How does a small protein grip a surface that mixes charge with grease? On this bacterial pentapeptide repeat-containing protein, acidic and hydrophobic side chains share a helical stretch, with arginines in the neighbouring loops. A binder has to cover the nonpolar atoms while giving nearby charges either a partner or access to water.

The target sequence is: MDQADFLDDPIFHHLRNNNVEKFSQEMMRRGKVVLEGANFRGVDFQAFPLDTLFLKACYLRDANLRGCDIRHWDLEGSSIHHARIGGTYFPDDVEPDELMMSHTLGTRIRARLNHRVVVGATRKKPAEGA

The starting binder, a 69-residue minibinder, is: DLEERLRRILREEYGFDDDEADQLVKLYLRILDDTGDPEEAIRKIRMLASFAKSKGLSAAELADRFPIP

The predicted pose of the binder on its target:
Amino acid sequence: MDQADFLDDPIFHHLRNNNVEKFSQEMMRRGKVVLEGANFRGVDFQAFPLDTLFLKACYLRDANLRGCDIRHWDLEGSSIHHARIGGTYFPDDVEPDELMMSHTLGTRIRARLNHRVVVGATRKKPAEGA
Amino acid sequence: DLEERLRRILREEYGFDDDEADQLVKLYLRILDDTGDPEEAIRKIRMLASFAKSKGLSAAELADRFPIP
């Protein structure tokens, strides 16, 4: 399944257009945004506040993820081919060799299934309490 | 010729059987189509072979990881 070059979500467009200000305004209004299956090739995430943005199964080839904290993202099925990843904090369900292979060769990442299942069941934001 | 060299490397250096080596040669051809450089594609297959052995992946499971149809 190809990643979408176009989503009808303002956040998708603010990311692709490097518009940090509009991104931040929209994120404050919405609180939490999940984008799935989107093409973010070459996007510079470094300046964006990412704590309430959740990407799932997105195409991240050539993206700038330097210093970004994406531990809350779901990288299953994602590719980070040639992404800039110096200092990036990756989800703990993705092993280093999966990251290296995806970065070097563009392979789809497979997260640890047992860890993902447990995390999915219990990893809701702690503030929700229950 | 490059395919035979790769097949030999996969069998002798990485210990794949003939069927697995054939599957990985097919993956090499997909990578070659993407990169356009046979030596780079061989280098990439060697990285994939090492990865598969370290994780206990079959050649088929490894091929499924590639986004190229």
């Amino acid at each position: 399944m190809d990643q979408a070059d176009f989503l009808d979500d303002p956040i998708f467009h603010h990311l692709r257009n490097n518009n940090v200000e509009k991104f931040s305004q929209e994120m404050m209004r919405r609180g939490k945004v999940v984008l799935e299956g989107a093409n973010f090739r070459g996007v510079d995430f470094q300046a964006f506040p990412l704590d309430t943005l959740f990407l799932k199964a997105c195409y991240l080839r050539d993206a700038n993820l330097r210093g970004c904290d994406i531990r809350h993202w779901d990288l299953e099925g994602s590719s980070i081919h040639h992404a800039r990843i110096g200092g990036t904090y990756f989800p703990d369900d993705v092993e280093p060799d999966e990251l290296m292979m995806s970065h070097t060769l563009g392979t789809r990442i497979r997260a640890r299934l047992n860890h993902r299942v447990v995390v999915g069941a219990t990893r809701k934001k702690p503030a929700e309490g229950a | 010729d490059l395919e035979e060299r790769l097949r030999r490397i996969l069998r002798e250096e990485y210990g794949f059987d003939d069927d697995e080596a054939d599957q990985l040669v097919k993956l090499y051809l997909r990578i070659l189509d993407d990169t356009g450089d046979p030596e780079e594609a061989i280098r990439k297959i060697r990285m994939l072979a090492s990865f598969a052995k370290s994780k206990g992946l079959s050649a088929a499971e490894l091929a499924d990881r590639f986004p190229i149809p």

All structures and outcomes here are computed by structure prediction, and none is measured in an assay.

At the start, the binder's helix 3 lays K44 against target L105, L48 against target M101 and L105, and F51 against target D97, E98 and M101. Binder K55 forms salt bridges with target E95 and D97. In helix 4, binder D64 pairs with target R110 and R65 with target E98, and both hydrogen-bond to target R108. Binder F66 and P67, in the terminal loop, rest against target T107 and R108, respectively.

The first mutant is K44G, and the predicted effect is beneficial. The helix 3 lysine lay against target L105, which glycine only grazes. Elsewhere, binder K55 gains a salt bridge to target E98, F66 meets target G106 and P67 meets target Y59, while D64 loses its salt bridge. Removing a long, charged side chain beside a leucine may let the binder settle more comfortably. This becomes the best design so far.

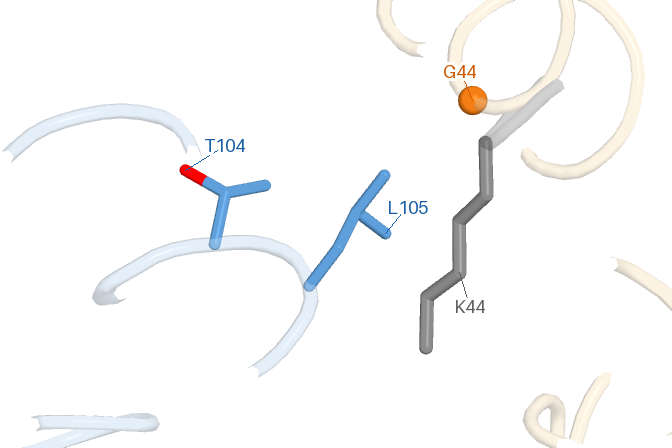
K44G near target T104 and L105, with the old side chain in gray, the new one in orange and target residues in blue. Only one of the repeated predictions is pictured each time, with dashes for its possible hydrogen bonds; only those that persist from model to model count as bonds in the text.

In the S54K+P69D mutant, predicted binding is about as strong as in the best design so far. In helix 3, a glancing contact with target D97 becomes a salt bridge, and the previously unengaged last residue hydrogen-bonds to target Y59. Exposed polar pairs often gain little, since both partners already interact well with water. Neither replacement is kept.

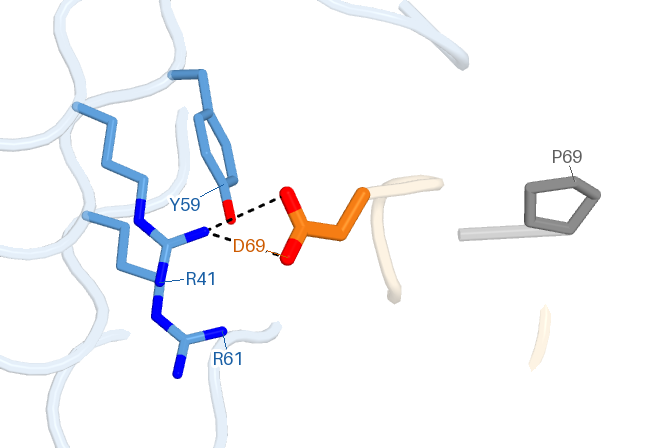
P69D with target R41, Y59 and R61, the old binder laid onto the new pose.

With K55R, the modelled hold on the target is looser. Arginine keeps the salt bridges to target D97 and E98 but loses the one to E95. Lysine's compact charged tip perhaps fits this acidic cluster better, and it stays.

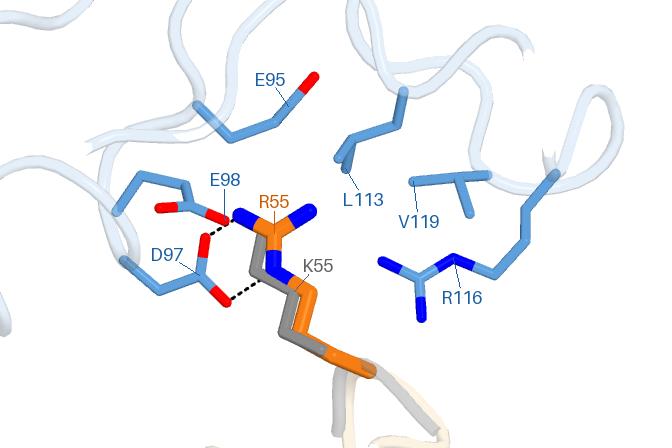
K55R with target E95, D97 and E98 among the residues drawn, the old binder laid onto the new pose.

For R65K, predicted binding shows a large decrease. The arginine paired with target E98, lay along T107 and R110, and shared a backbone hydrogen bond with R108. The mutant cannot be placed on the target with confidence, so its contacts are unknown. Since lysine is also positive, arginine's reach or its flat guanidinium group probably matters. R65 is retained.

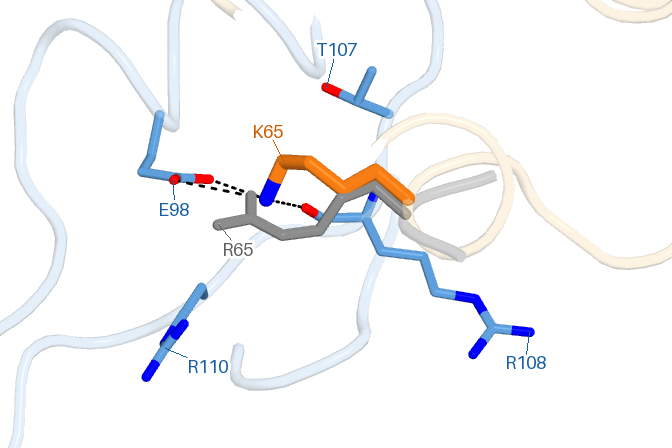
R65K with target E98, T107, R108 and R110.

Carrying L62M+I68N, the binder is predicted to interact more strongly than the best design so far. Neither position had a lasting contact. Now M62, in helix 4, reaches target M101, and N68, in the terminal loop, brushes target D2 and R108. Binder K55 lets go of target E98, and F66 of target G106. The flexible methionine plausibly adds hydrophobic cover, although the two effects cannot be separated. Both are carried forward.

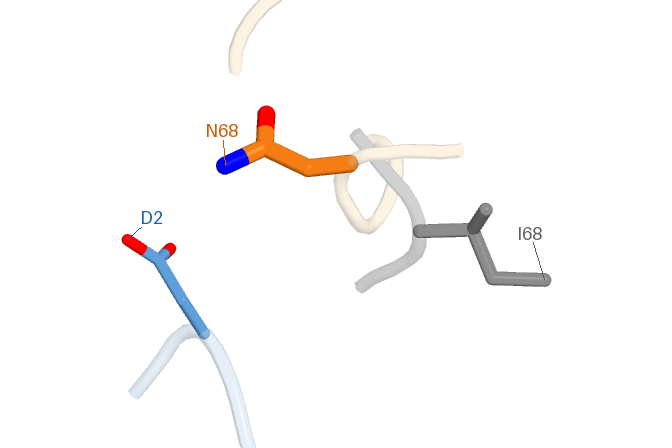
I68N beside target D2.

Tested alone, P69D is predicted to be inconsequential. Neither proline nor aspartate holds on to the target here, so the earlier hydrogen bond to target Y59 looks incidental. Proline stays.

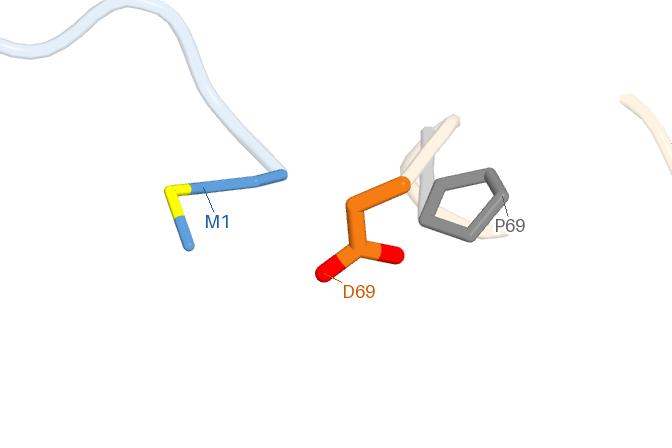
P69D near target M1.

In the I31V mutant, expected binding is about equal to that of the best design so far. This helix 2 position goes from skimming target L105 to resting against it. Either branched hydrophobic residue seems adequate, and isoleucine remains.

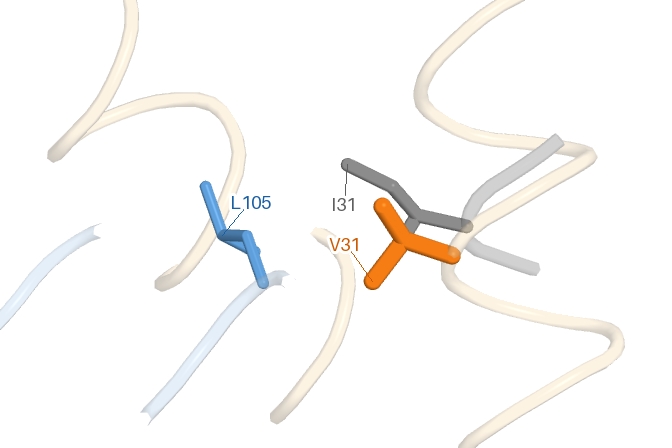
I31V beside target L105.

R65S loosens the predicted hold. Serine keeps the contact with target T107 and the backbone bond to R108, and hydrogen-bonds to R110, but the salt bridge to E98 is gone. The binder shifts, and its M62 leaves target M101. New salt bridges from binder D33 to target R61 and from K55 to target E98 apparently cannot compensate, and the mutant is dropped.

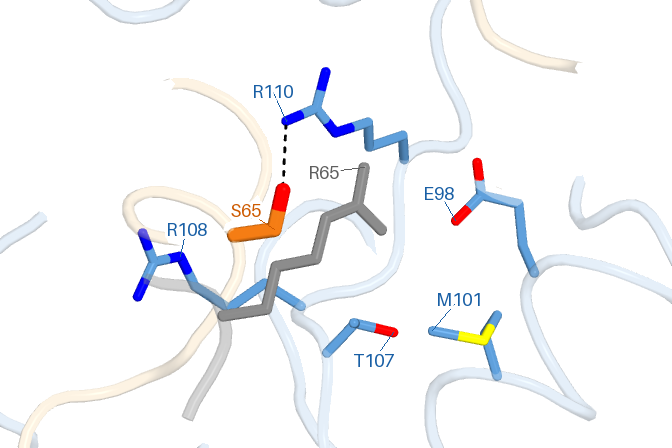
R65S with target E98, M101, T107, R108 and R110.

For S50A, computed binding shows essentially no change. This helix 3 position makes no persistent target contact with either side chain. Binder K55 loses its salt bridge to target E95 at no evident cost, so that bridge alone may not explain the K55R result. Serine is kept.

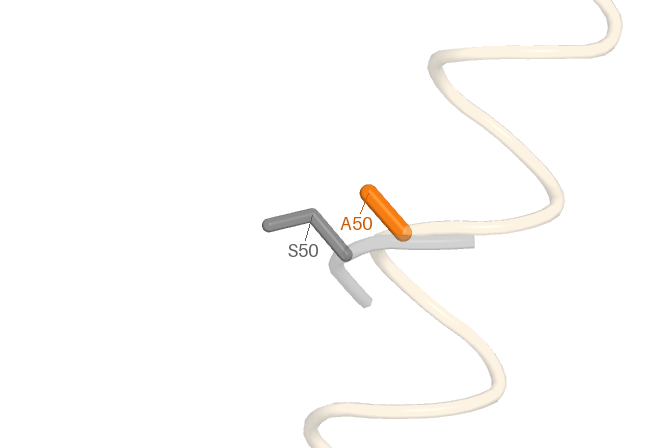
S50A, with no target residue close enough to draw.

Carrying F66W, the binder forms a predicted interaction that roughly matches that of the best design so far. Phenylalanine touched target L105 and T107, with a backbone bond to R108. Tryptophan preserves these, reaches target G106 and hydrogen-bonds to the L105 backbone, and binder K55 regains target E98. However, binder L48 loses target L105 and M62 loses target M101. Gains and losses may cancel, and F66 stays.

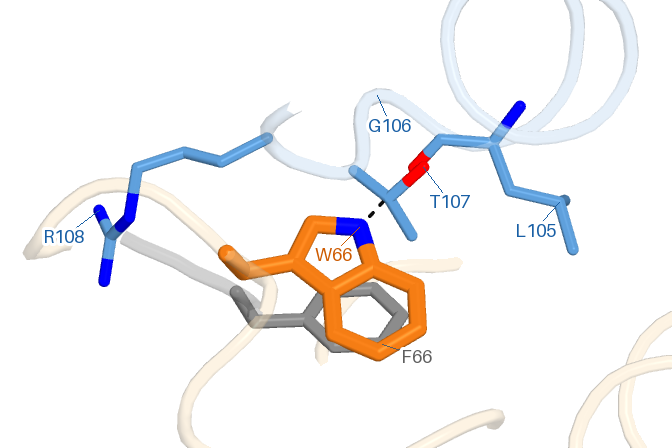
F66W with target L105, G106, T107 and R108.

The predicted verdict on L48F+F51P+K55Y+R65K is severely detrimental. No reliable bound structure emerges. The replacements alter hydrophobic contacts with target M101 and salt bridges to the target's acids, and put a proline inside helix 3. R65K alone already had such an effect, so little can be learned about the other three. All are discarded.

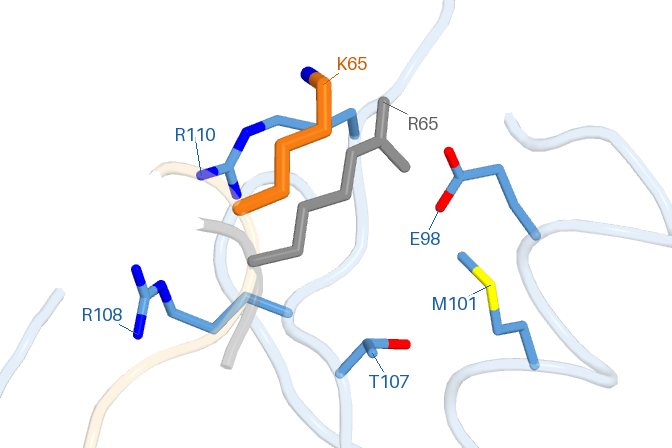
R65K with target E98, M101, T107, R108 and R110, the mutant laid onto the earlier design's pose.

In the F51K mutant, predicted binding is far weaker than in the best design so far. Lysine still touches target D97 and M101 and forms salt bridges with E95, D97 and E98, while binder K55 loses target D97. The charges look well matched, but a thin chain probably cannot replace the broad ring's cover of target M101 and the carbon atoms of the nearby acids. F51 is retained.

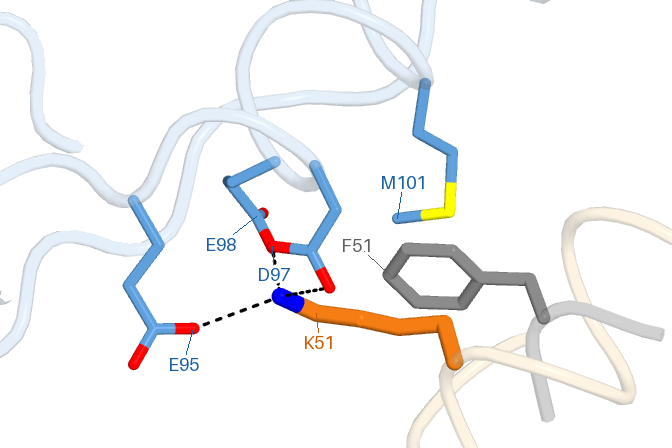
F51K with target E95, D97, E98 and M101.

With F66L, the expected hold is looser. Leucine keeps target T107 and the backbone bond to R108 but no longer reaches L105. Binder M62 loses target M101, while K55 regains target E98 and P67 meets target G106. As tryptophan was tolerated, this position seems to prefer a large aromatic ring, and leucine is not adopted.

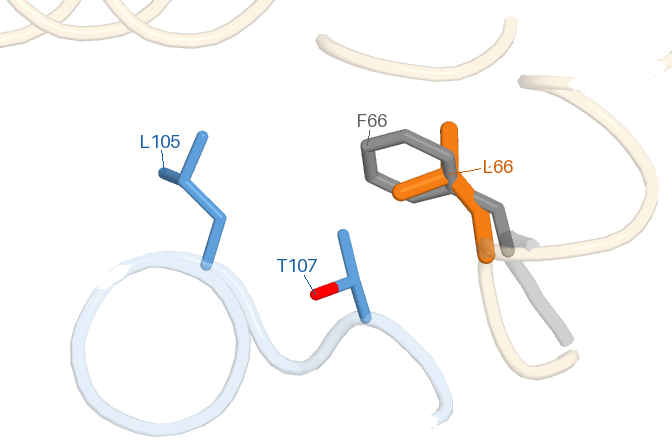
F66L with target L105 and T107.

For D34N+L48I+R65L+F66H, computed binding drops steeply. Binder position 34, in helix 2, loses its faint contact with target H81, and I48 touches target L105 but not M101. L65 cannot pair with target E98, and H66 trades target L105 and T107 for G106. The losses at 65 and 66 echo earlier mutants, but no single replacement can be blamed, and none is kept.

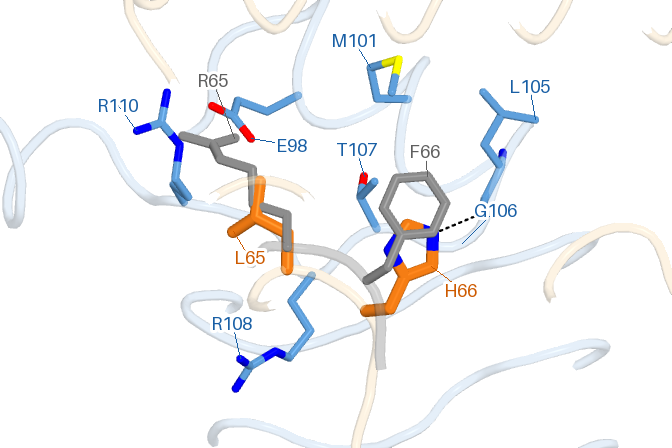
R65L and F66H with target residues including E98, L105, G106, T107 and R108.

Carrying L48V, the binder is predicted to interact more strongly than the best design so far. Leucine touched target M101 and L105, whereas valine only brushes L105. Binder R65 also no longer sits close to the like charge of target R110. Relief of crowding or repulsion is possible, but the contacts do not settle the cause. Valine is carried forward.

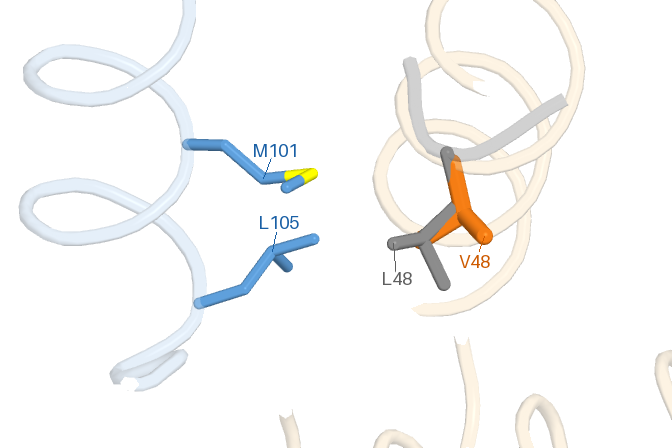
L48V with target M101 and L105.

L6V+D34E+S54K+P67I is predicted to be beneficial. Binder position 6, in helix 1, remains out of contact. The longer E34 turns glancing contacts into a salt bridge with target R61 and a firm contact with H81, and K54 pairs with target D97. I67 settles against target Y59 and R108, where proline made only faint contacts, while F66 loses target L105. S54K brought no gain alongside P69D, so the credit here stays with the group. All four enter the best design so far.

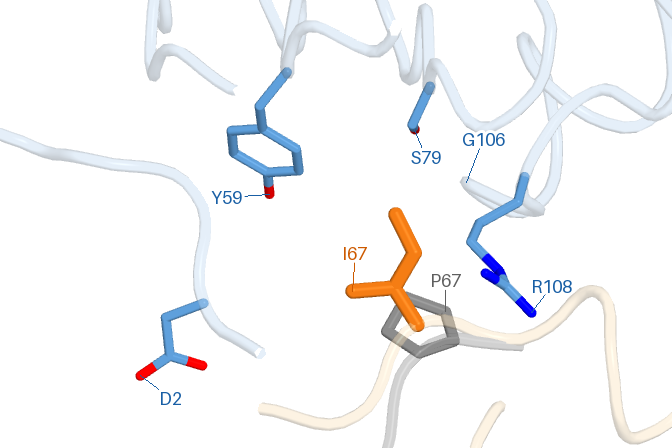
P67I with target D2, Y59, S79, G106 and R108.

In the G44H+R65Q mutant, predicted binding is weaker than in the best design so far. Histidine now lies against target T104 and L105. Glutamine preserves the arginine's contacts with the target loop but lacks its salt bridge to E98. The binder shifts, with E34 leaving target H81, M47 leaving target L105 and M62 leaving target M101. Restored bulk at 44 and the loss of arginine could both contribute, and neither replacement is kept.

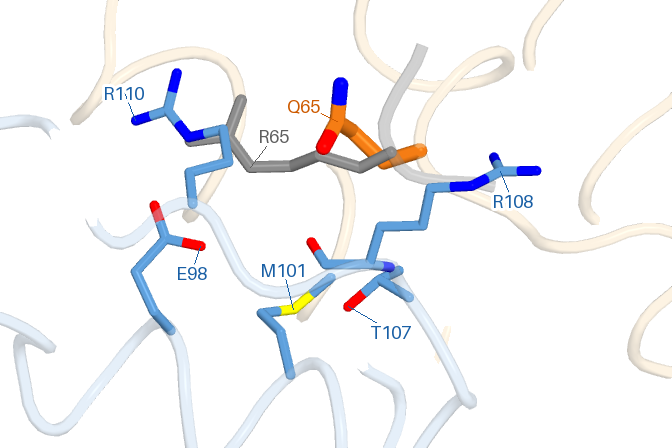
R65Q with target E98, M101, T107, R108 and R110.

With E34I+F51E, the modelled hold is much looser. Binder I34 gives up the salt bridge to target R61. E51 still touches target M101 but brings a negative charge next to E95, D97 and E98. The binder moves, and its K54 and K55 rearrange their salt bridges. Repulsion and loss of the ring are likely causes, though E34I may share the blame. Both are set aside.

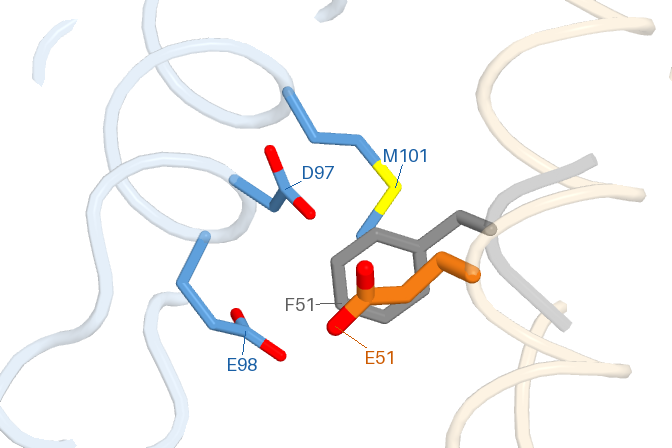
F51E with target D97, E98 and M101.

The best design overall carries L6V+D34E+K44G+L48V+S54K+L62M+P67I+I68N. It has a confidently modelled interface and is predicted to bind far better than the starting design.

Its sequence is: DLEERVRRILREEYGFDDDEADQLVKLYLRILDETGDPEEAIRGIRMVASFAKKKGLSAAEMADRFINP

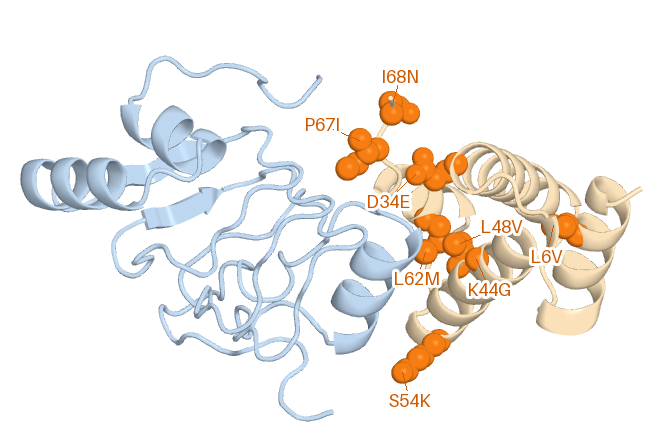
The final complex, with the target in pale blue, the binder in pale orange and side chains that differ from the start as orange spheres.

The predictions favor a hydrophobic cover over target M101 and L105, supplied by binder I31, M47, F51 and M62, with small residues at 44 and 48. They favor an aromatic ring at 51, arginine at 65 to pair with target E98, and a large aromatic at 66 beside target T107. Backbone hydrogen bonds from binder 64 and 65 tie the binder to target R108.

Around this centre, they favor lysine at 55 facing target E95 and D97. Binder K54 against target D97, E34 against target R61 and I67 against target Y59 are supported only as a group. The predictions argue against a charge at 51, leucine at 66 and giving up R65, even for lysine. Extra salt bridges are not expected to make up for a poorer fit at the centre.